A helical minibinder against a mycobacterial antitoxin-like protein

The starting design is a 91-residue minibinder that lays two helices against an antitoxin Xre/MbcA/ParS-like toxin-binding domain-containing protein from Mycobacteriales, possibly just one domain of that protein.

Target: MAADDPLSQQRVLFLADVFSRAQLAKWIGVSPSQTSRWASGEERPGPAAAPALIDLEHVYSRARLVWGGDSARIWMESANAFLGGARPLDVLLTDGPARVLQALDAEMWGGAA

Starting design: SEELERYIRMLERNIDEAVELYILAVEFLISLVEKYREAAASGEGSEEELERLREKIYNVIEYMSFLIYYMRMFLIPKLERMREALRREAS

Predicted starting complex, target first:
Amino acid sequence: MAADDPLSQQRVLFLADVFSRAQLAKWIGVSPSQTSRWASGEERPGPAAAPALIDLEHVYSRARLVWGGDSARIWMESANAFLGGARPLDVLLTDGPARVLQALDAEMWGGAA
Amino acid sequence: SEELERYIRMLERNIDEAVELYILAVEFLISLVEKYREAAASGEGSEEELERLREKIYNVIEYMSFLIYYMRMFLIPKLERMREALRREAS
Repeated sequence: MAADDPLSQQRVLFLADVFSRAQLAKWIGVSPSQTSRWASGEERPGPAAAPALIDLEHVYSRARLVWGGDSARIWMESANAFLGGARPLDVLLTDGPARVLQALDAEMWGGAA
Repeated sequence: SEELERYIRMLERNIDEAVELYILAVEFLISLVEKYREAAASGEGSEEELERLREKIYNVIEYMSFLIYYMRMFLIPKLERMREALRREAS
């Protein structure tokens, strides 16, 4: 039941503004037309995409505490030493949000727990 | 309906998350203000470091304001509308 996102239209509009519709579609692995139908409300993301979009919004919201403007987006898209050189965006899809949130904690507090 | 109940649960989770993020923002803001005060008082902080800390402080405050706006103007009103719709279904 975690796959159904009744707030998905607003979430997709927000994320597409941050990451562009093209990049968001590429990241999720869907067509740009499917992303457009999500943004218009004609369709909700399916069970694979909905959790990923929720996780992305959550992680980006945390990153926005540390960085303003485009810097949070750039951080998400850039190779990250805490993540072994992987991009936070990619780690989010493969491993979920926990490691990416740990990398953000390192940015906020200077690392170690 | 089950769909209305799912809407309500998701809105409640989003409100909880926004509150948690706000609390974290307060903690981070306190740490930034302490770092700024220490750097300014000690003379160890370069002008560049002081400016970087000010920018971070302003960013956190601005985002905290956004979080309150988002909860007050979107999440909470939508939750109340969905709860009312569910109550009407039950009658």

Early in binder helix 1, E3 and R6 form salt bridges with target R44 and D4, while Y7, M10, L11 and N14 gather around the loop carrying target P6 and L7. Further along, binder L21, L24 and F28 cover a helical surface made of target S61, R62, L65, M108 and W109. From helix 2, binder N59 and Y63 meet the target around R64 and L65, and binder F74 rests on target Q10.

All structures and binding effects here are computed, and experiments would be needed to confirm them. Substitutions are always in the binder, and each mutant is compared with the current lead, initially the starting design.

1. F28R with N59S is predicted to weaken binding sharply. In the lead, binder F28 lies against target L65, M108 and W109, and binder N59 hydrogen-bonds to the backbone of target R64 and L65. The mutant cannot be placed reliably. A charge on a greasy patch and a shortened hydrogen-bonding side chain are both plausible causes.

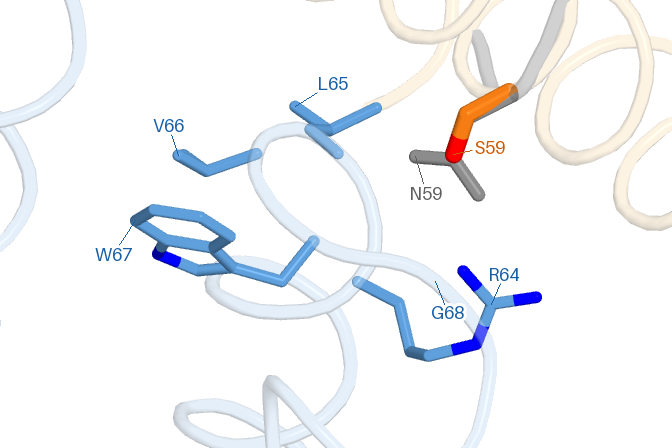
N59S near target R64, L65 and W67, with the mutant laid onto the earlier pose; close-ups show old side chains gray, new ones orange and target residues blue. The close-ups each come from a single predicted structure, whose polar contacts are dashed; the description keeps to bonds found in a majority of the models.

2. With Y7R and Y63D, computed binding falls steeply. Binder Y7 packs against target P6 and R44, and binder Y63 against target S61, R64 and L65. No dependable pose emerges, but the new arginine would probably face target R44, a like charge, and the aspartate would put a carboxylate beside target L65.

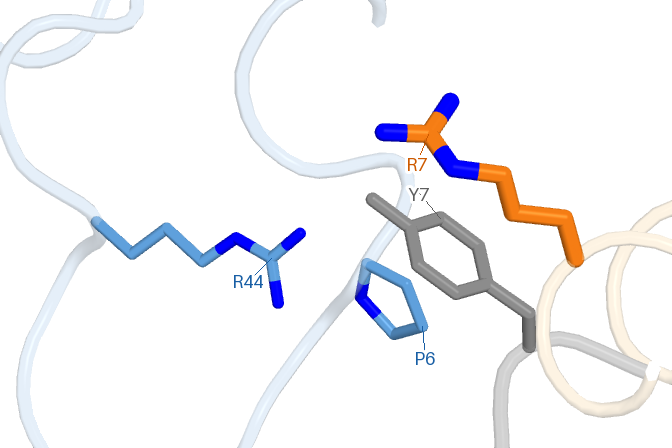
Y7R beside target P6 and R44.

3. The M10R and F28R mutant is predicted to bind far worse, and its position on the target is uncertain. Binder M10 normally covers target P6 and L7, so both substitutions put charge where nonpolar side chains meet. F28R recurs from mutant 1, but has not been tested alone.

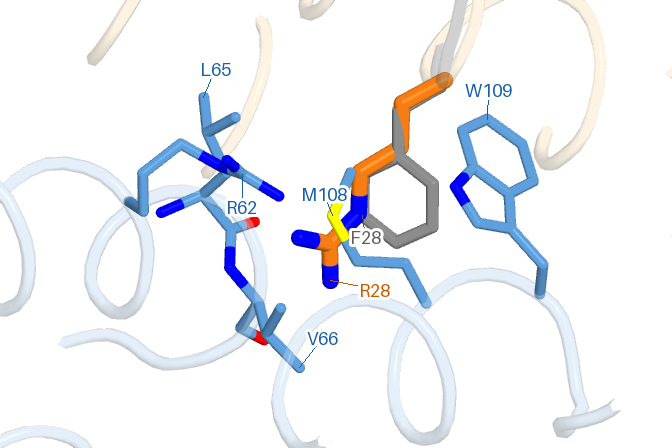
F28R near target L65, M108 and W109, with the mutant overlaid on the earlier pose.

4. S31F together with Y63V is predicted to strengthen binding. Binder S31 only grazes target W109, whereas phenylalanine packs against it, plausibly extending the nonpolar patch by a helical turn. Binder V63 gives up the tyrosine's hydrogen bond to target S61 but stays against target R64 and L65, and binder A25 now also reaches L65. Either substitution could carry the gain, and both go forward in the new lead.

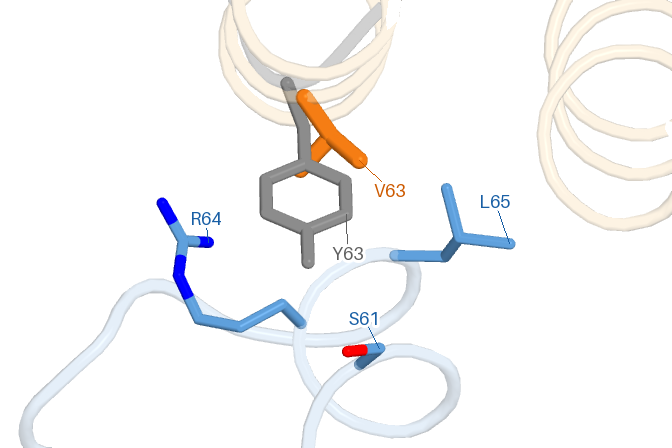
Y63V with target S61, R64 and L65.

5. On introducing E17D and F28A, the modelled interface deteriorates badly. Binder A28 still touches target M108 and W109 but no longer L65, which also loses its packing with binder A25 and its backbone hydrogen bond with binder N59. Binder E17 only brushes target H58, and aspartate makes no lasting contact, so the missing ring is the likelier cause.

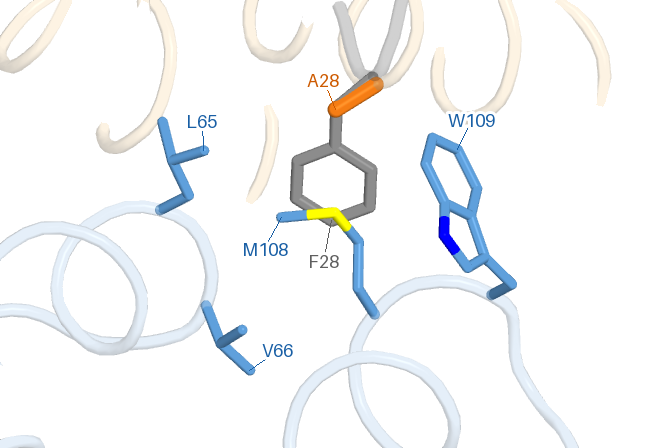
F28A facing target L65, V66, M108 and W109.

6. R6V plus V63S sends computed binding far down, leaving no trustworthy pose. In the current lead, binder R6 only skims target M1, D4 and P6, though valine does remove a positive charge near D4. Serine at binder 63 withdraws nonpolar surface from target R64 and L65. Since tyrosine and valine are accommodated there, while aspartate and serine appear only in much poorer mutants, I suspect this site needs hydrophobic packing.

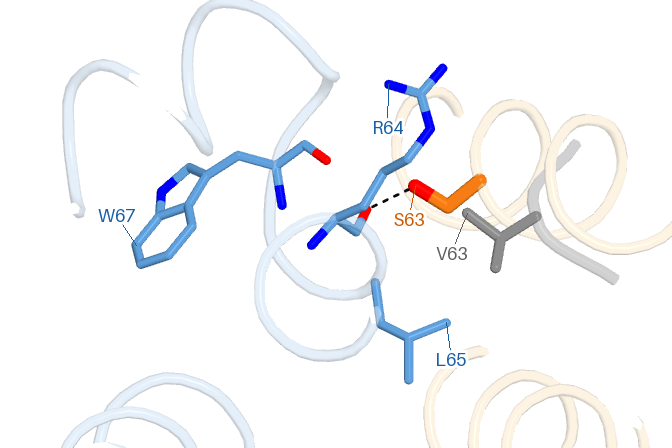
V63S next to target R64, L65 and W67.

7. L21V and A25D are predicted to weaken binding greatly. Binder L21 spans target S61, R62 and L65, and binder A25 sits against L65 too. The model cannot settle on a placement. Valine shortens the reach at 21, while aspartate would press a charge against the target leucine, probably the harsher change.

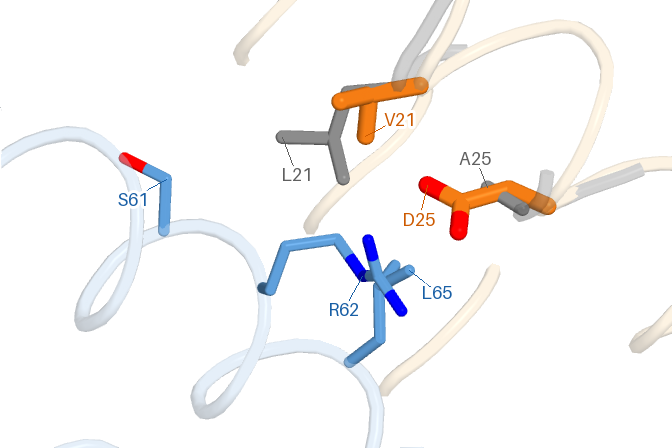
L21V and A25D near target S61, R62 and L65, with the mutant superimposed on the earlier pose.

8. Combining N59S with E62D, the design is predicted to bind much worse, with no reliable pose. Binder E62 hardly touches target R64, whereas binder N59 hydrogen-bonds to that arginine and to the target backbone at R64 and L65. An amide can donate and accept hydrogen bonds over a span that serine cannot match, which makes N59S the stronger suspect.

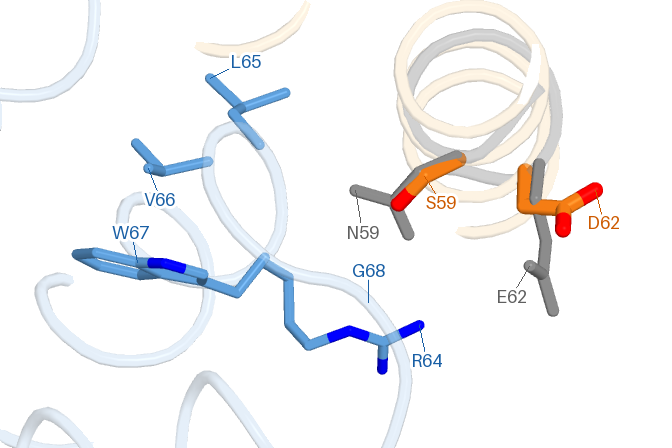
N59S and E62D alongside the target segment from R64 to G68.

9. E3R with E62K lowers computed binding. Binder E3 loses its salt bridge to target R44, and the arginine replacing it only glances off target D4. Binder K62 finds no stable partner, and binder N59 loses a hydrogen bond to target R64. New contacts from binder K56 to the target V66 backbone and from binder K78 to target L7 do not compensate. Both charge reversals lie near target arginines, which probably prefer the acids.

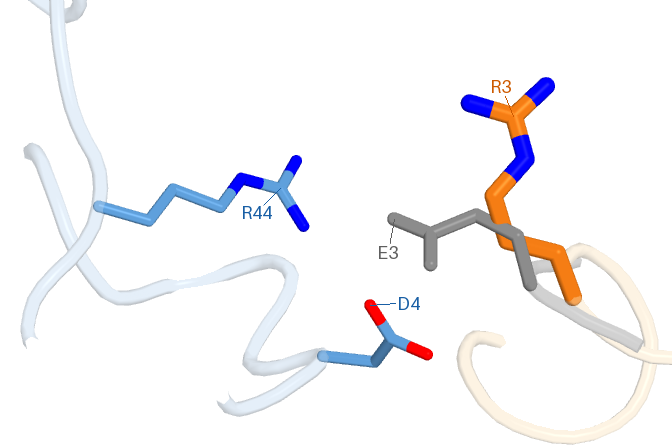
E3R with target D4 and R44.

10. With N14F and I30E, the modelled interface deteriorates severely, and the binder's placement becomes doubtful. Binder N14 lies against target L7, and phenylalanine may be too bulky there. Binder I30 has no consistent target contact, so any harm from glutamate could come through the binder's own fold. The contacts do not decide between these possibilities.

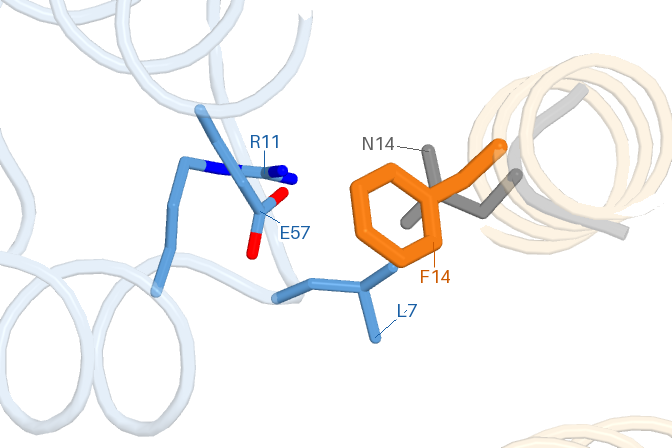
N14F near target L7, R11 and E57, with the mutant laid over the earlier pose.

11. The E3P and L24Q mutant is predicted to bind far more weakly. It has no convincing pose, so the argument rests on the lead. Proline removes the salt bridge from binder 3 to target R44, and glutamine brings a polar amide to where binder L24 nestles among target R62, L65 and M108.

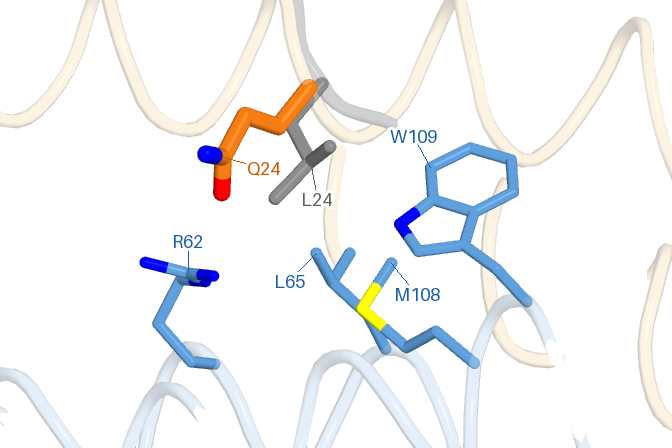
L24Q among target R62, L65, M108 and W109.

12. For F31W with N59Q, computed binding drops a long way, and the docking is unresolved. Tryptophan enlarges the binder ring that meets target W109. Glutamine keeps the amide at binder 59 but adds a methylene, which may misalign it with the target backbone at R64 and L65. Together with the serine mutants, this hints that asparagine's length matters.

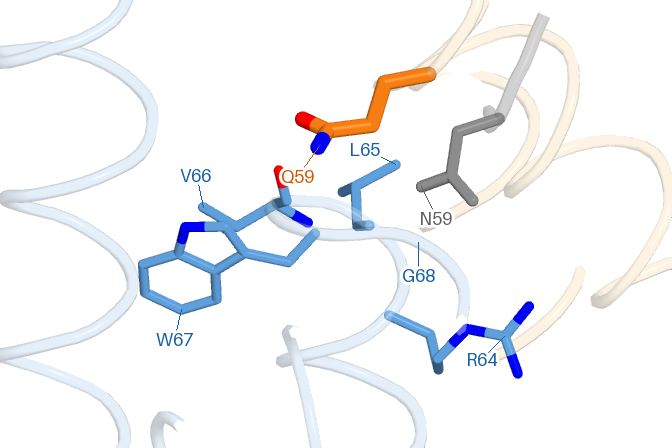
N59Q beside the target stretch from R64 to G68.

13. L24W and F31I are predicted to weaken binding drastically, with no pose to rely on. Both are hydrophobic, so shape is the likely issue. An indole may crowd the space binder L24 fills against target R62, L65 and M108, and isoleucine offers target W109 no flat ring.

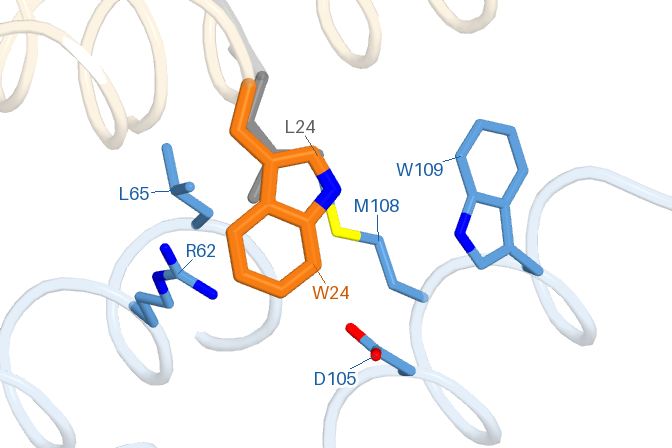
L24W surrounded by target R62, L65, D105, M108 and W109.

14. Pairing L21V with F31M gives a mutant predicted to bind worse. Binder V21 still meets target S61, R62 and L65, and binder M31 still meets target W109, though perhaps less snugly. Binder N59 loses its hydrogen bond to the target L65 backbone, while binder Y7, N14 and E17 gain contacts with target D4, R11 and H58, respectively. The pose survives L21V here, which points toward A25D as the larger problem in mutant 7.

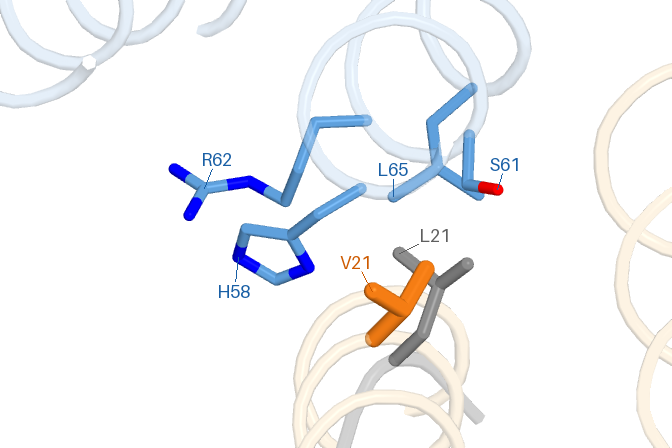
L21V with target H58, S61, R62 and L65.

15. A25W plus F28M makes the modelled interface deteriorate heavily, and no clear binding mode remains. Binder A25 is already close enough to touch target L65, so tryptophan probably cannot fit. Methionine keeps binder 28 nonpolar but replaces the rigid ring lying across target L65, M108 and W109 with a flexible chain.

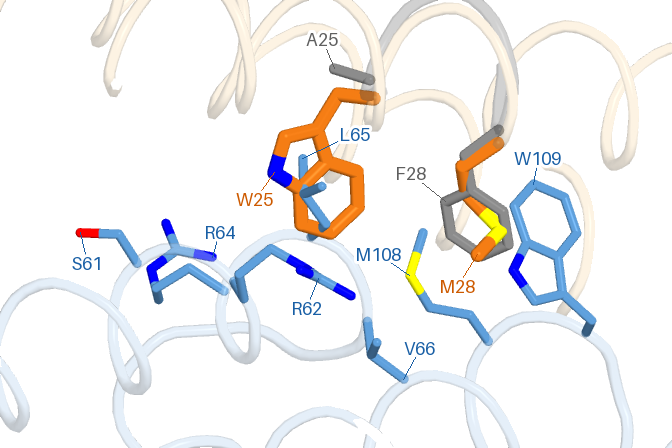
A25W and F28M near target L65, M108 and W109, with the mutant set onto the earlier pose.

16. Y7E with F74Y is predicted to strengthen binding greatly. In the current lead, binder Y7 packs on target P6 and L7. Glutamate keeps the P6 contact and forms a salt bridge with target R44, at the price of sitting near the like charge of target D4. Binder F74 scarcely reaches target Q10, but tyrosine packs on both Q10 and L7. Binder K78 also settles against target P6 and L7, and binder K56 hydrogen-bonds to the target V66 backbone. A preference for acid at 7 would fit mutant 2, though neither substitution is isolated. Both are kept.

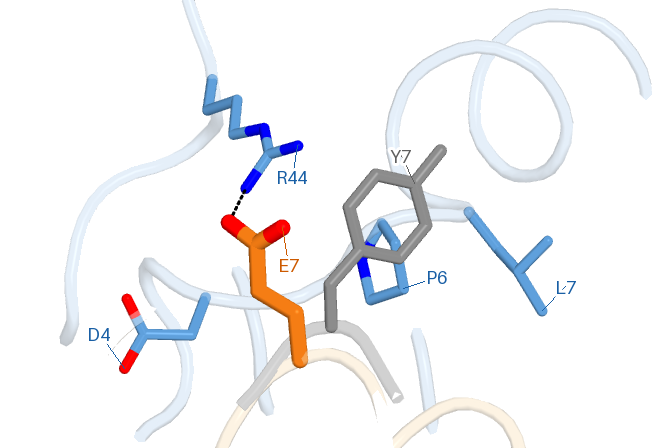
Y7E with target D4, P6, L7 and R44.

Mutant 16 is the best design of the run. It carries Y7E, S31F, Y63V and F74Y, has a confidently modelled interface, and is predicted to bind far better than the start.

Final design: SEELEREIRMLERNIDEAVELYILAVEFLIFLVEKYREAAASGEGSEEELERLREKIYNVIEVMSFLIYYMRMYLIPKLERMREALRREAS

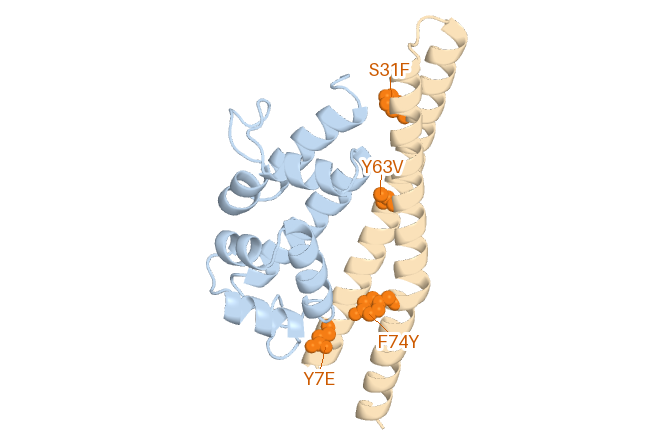
The whole final complex, with the target pale blue, the binder pale orange and side chains that differ from the start as orange spheres.

Because substitutions came in pairs, what this target wants at any one position is an inference. The predictions favor close-fitting nonpolar cover over target L65, M108 and W109: leucines at binder 21 and 24, a small alanine at 25, phenylalanines at 28 and 31, and a hydrophobic residue such as valine at 63. Beside this patch, they favor asparagine at binder 59 to hydrogen-bond with the target backbone from R64 to W67, supported by binder K56.

At the other end, they favor an acid facing target R44, a role that passes from binder E3 to E7, and binder R6 paired with target D4. Target P6 and L7 are covered by binder L11, N14, Y74, L75, K78 and M82, with N14 also hydrogen-bonding to target R11. The models argue against charged or polar side chains on the L65 patch, extra bulk at binder 14, 24 or 25, a change of length at 59, and positive charges facing target R44 or R64.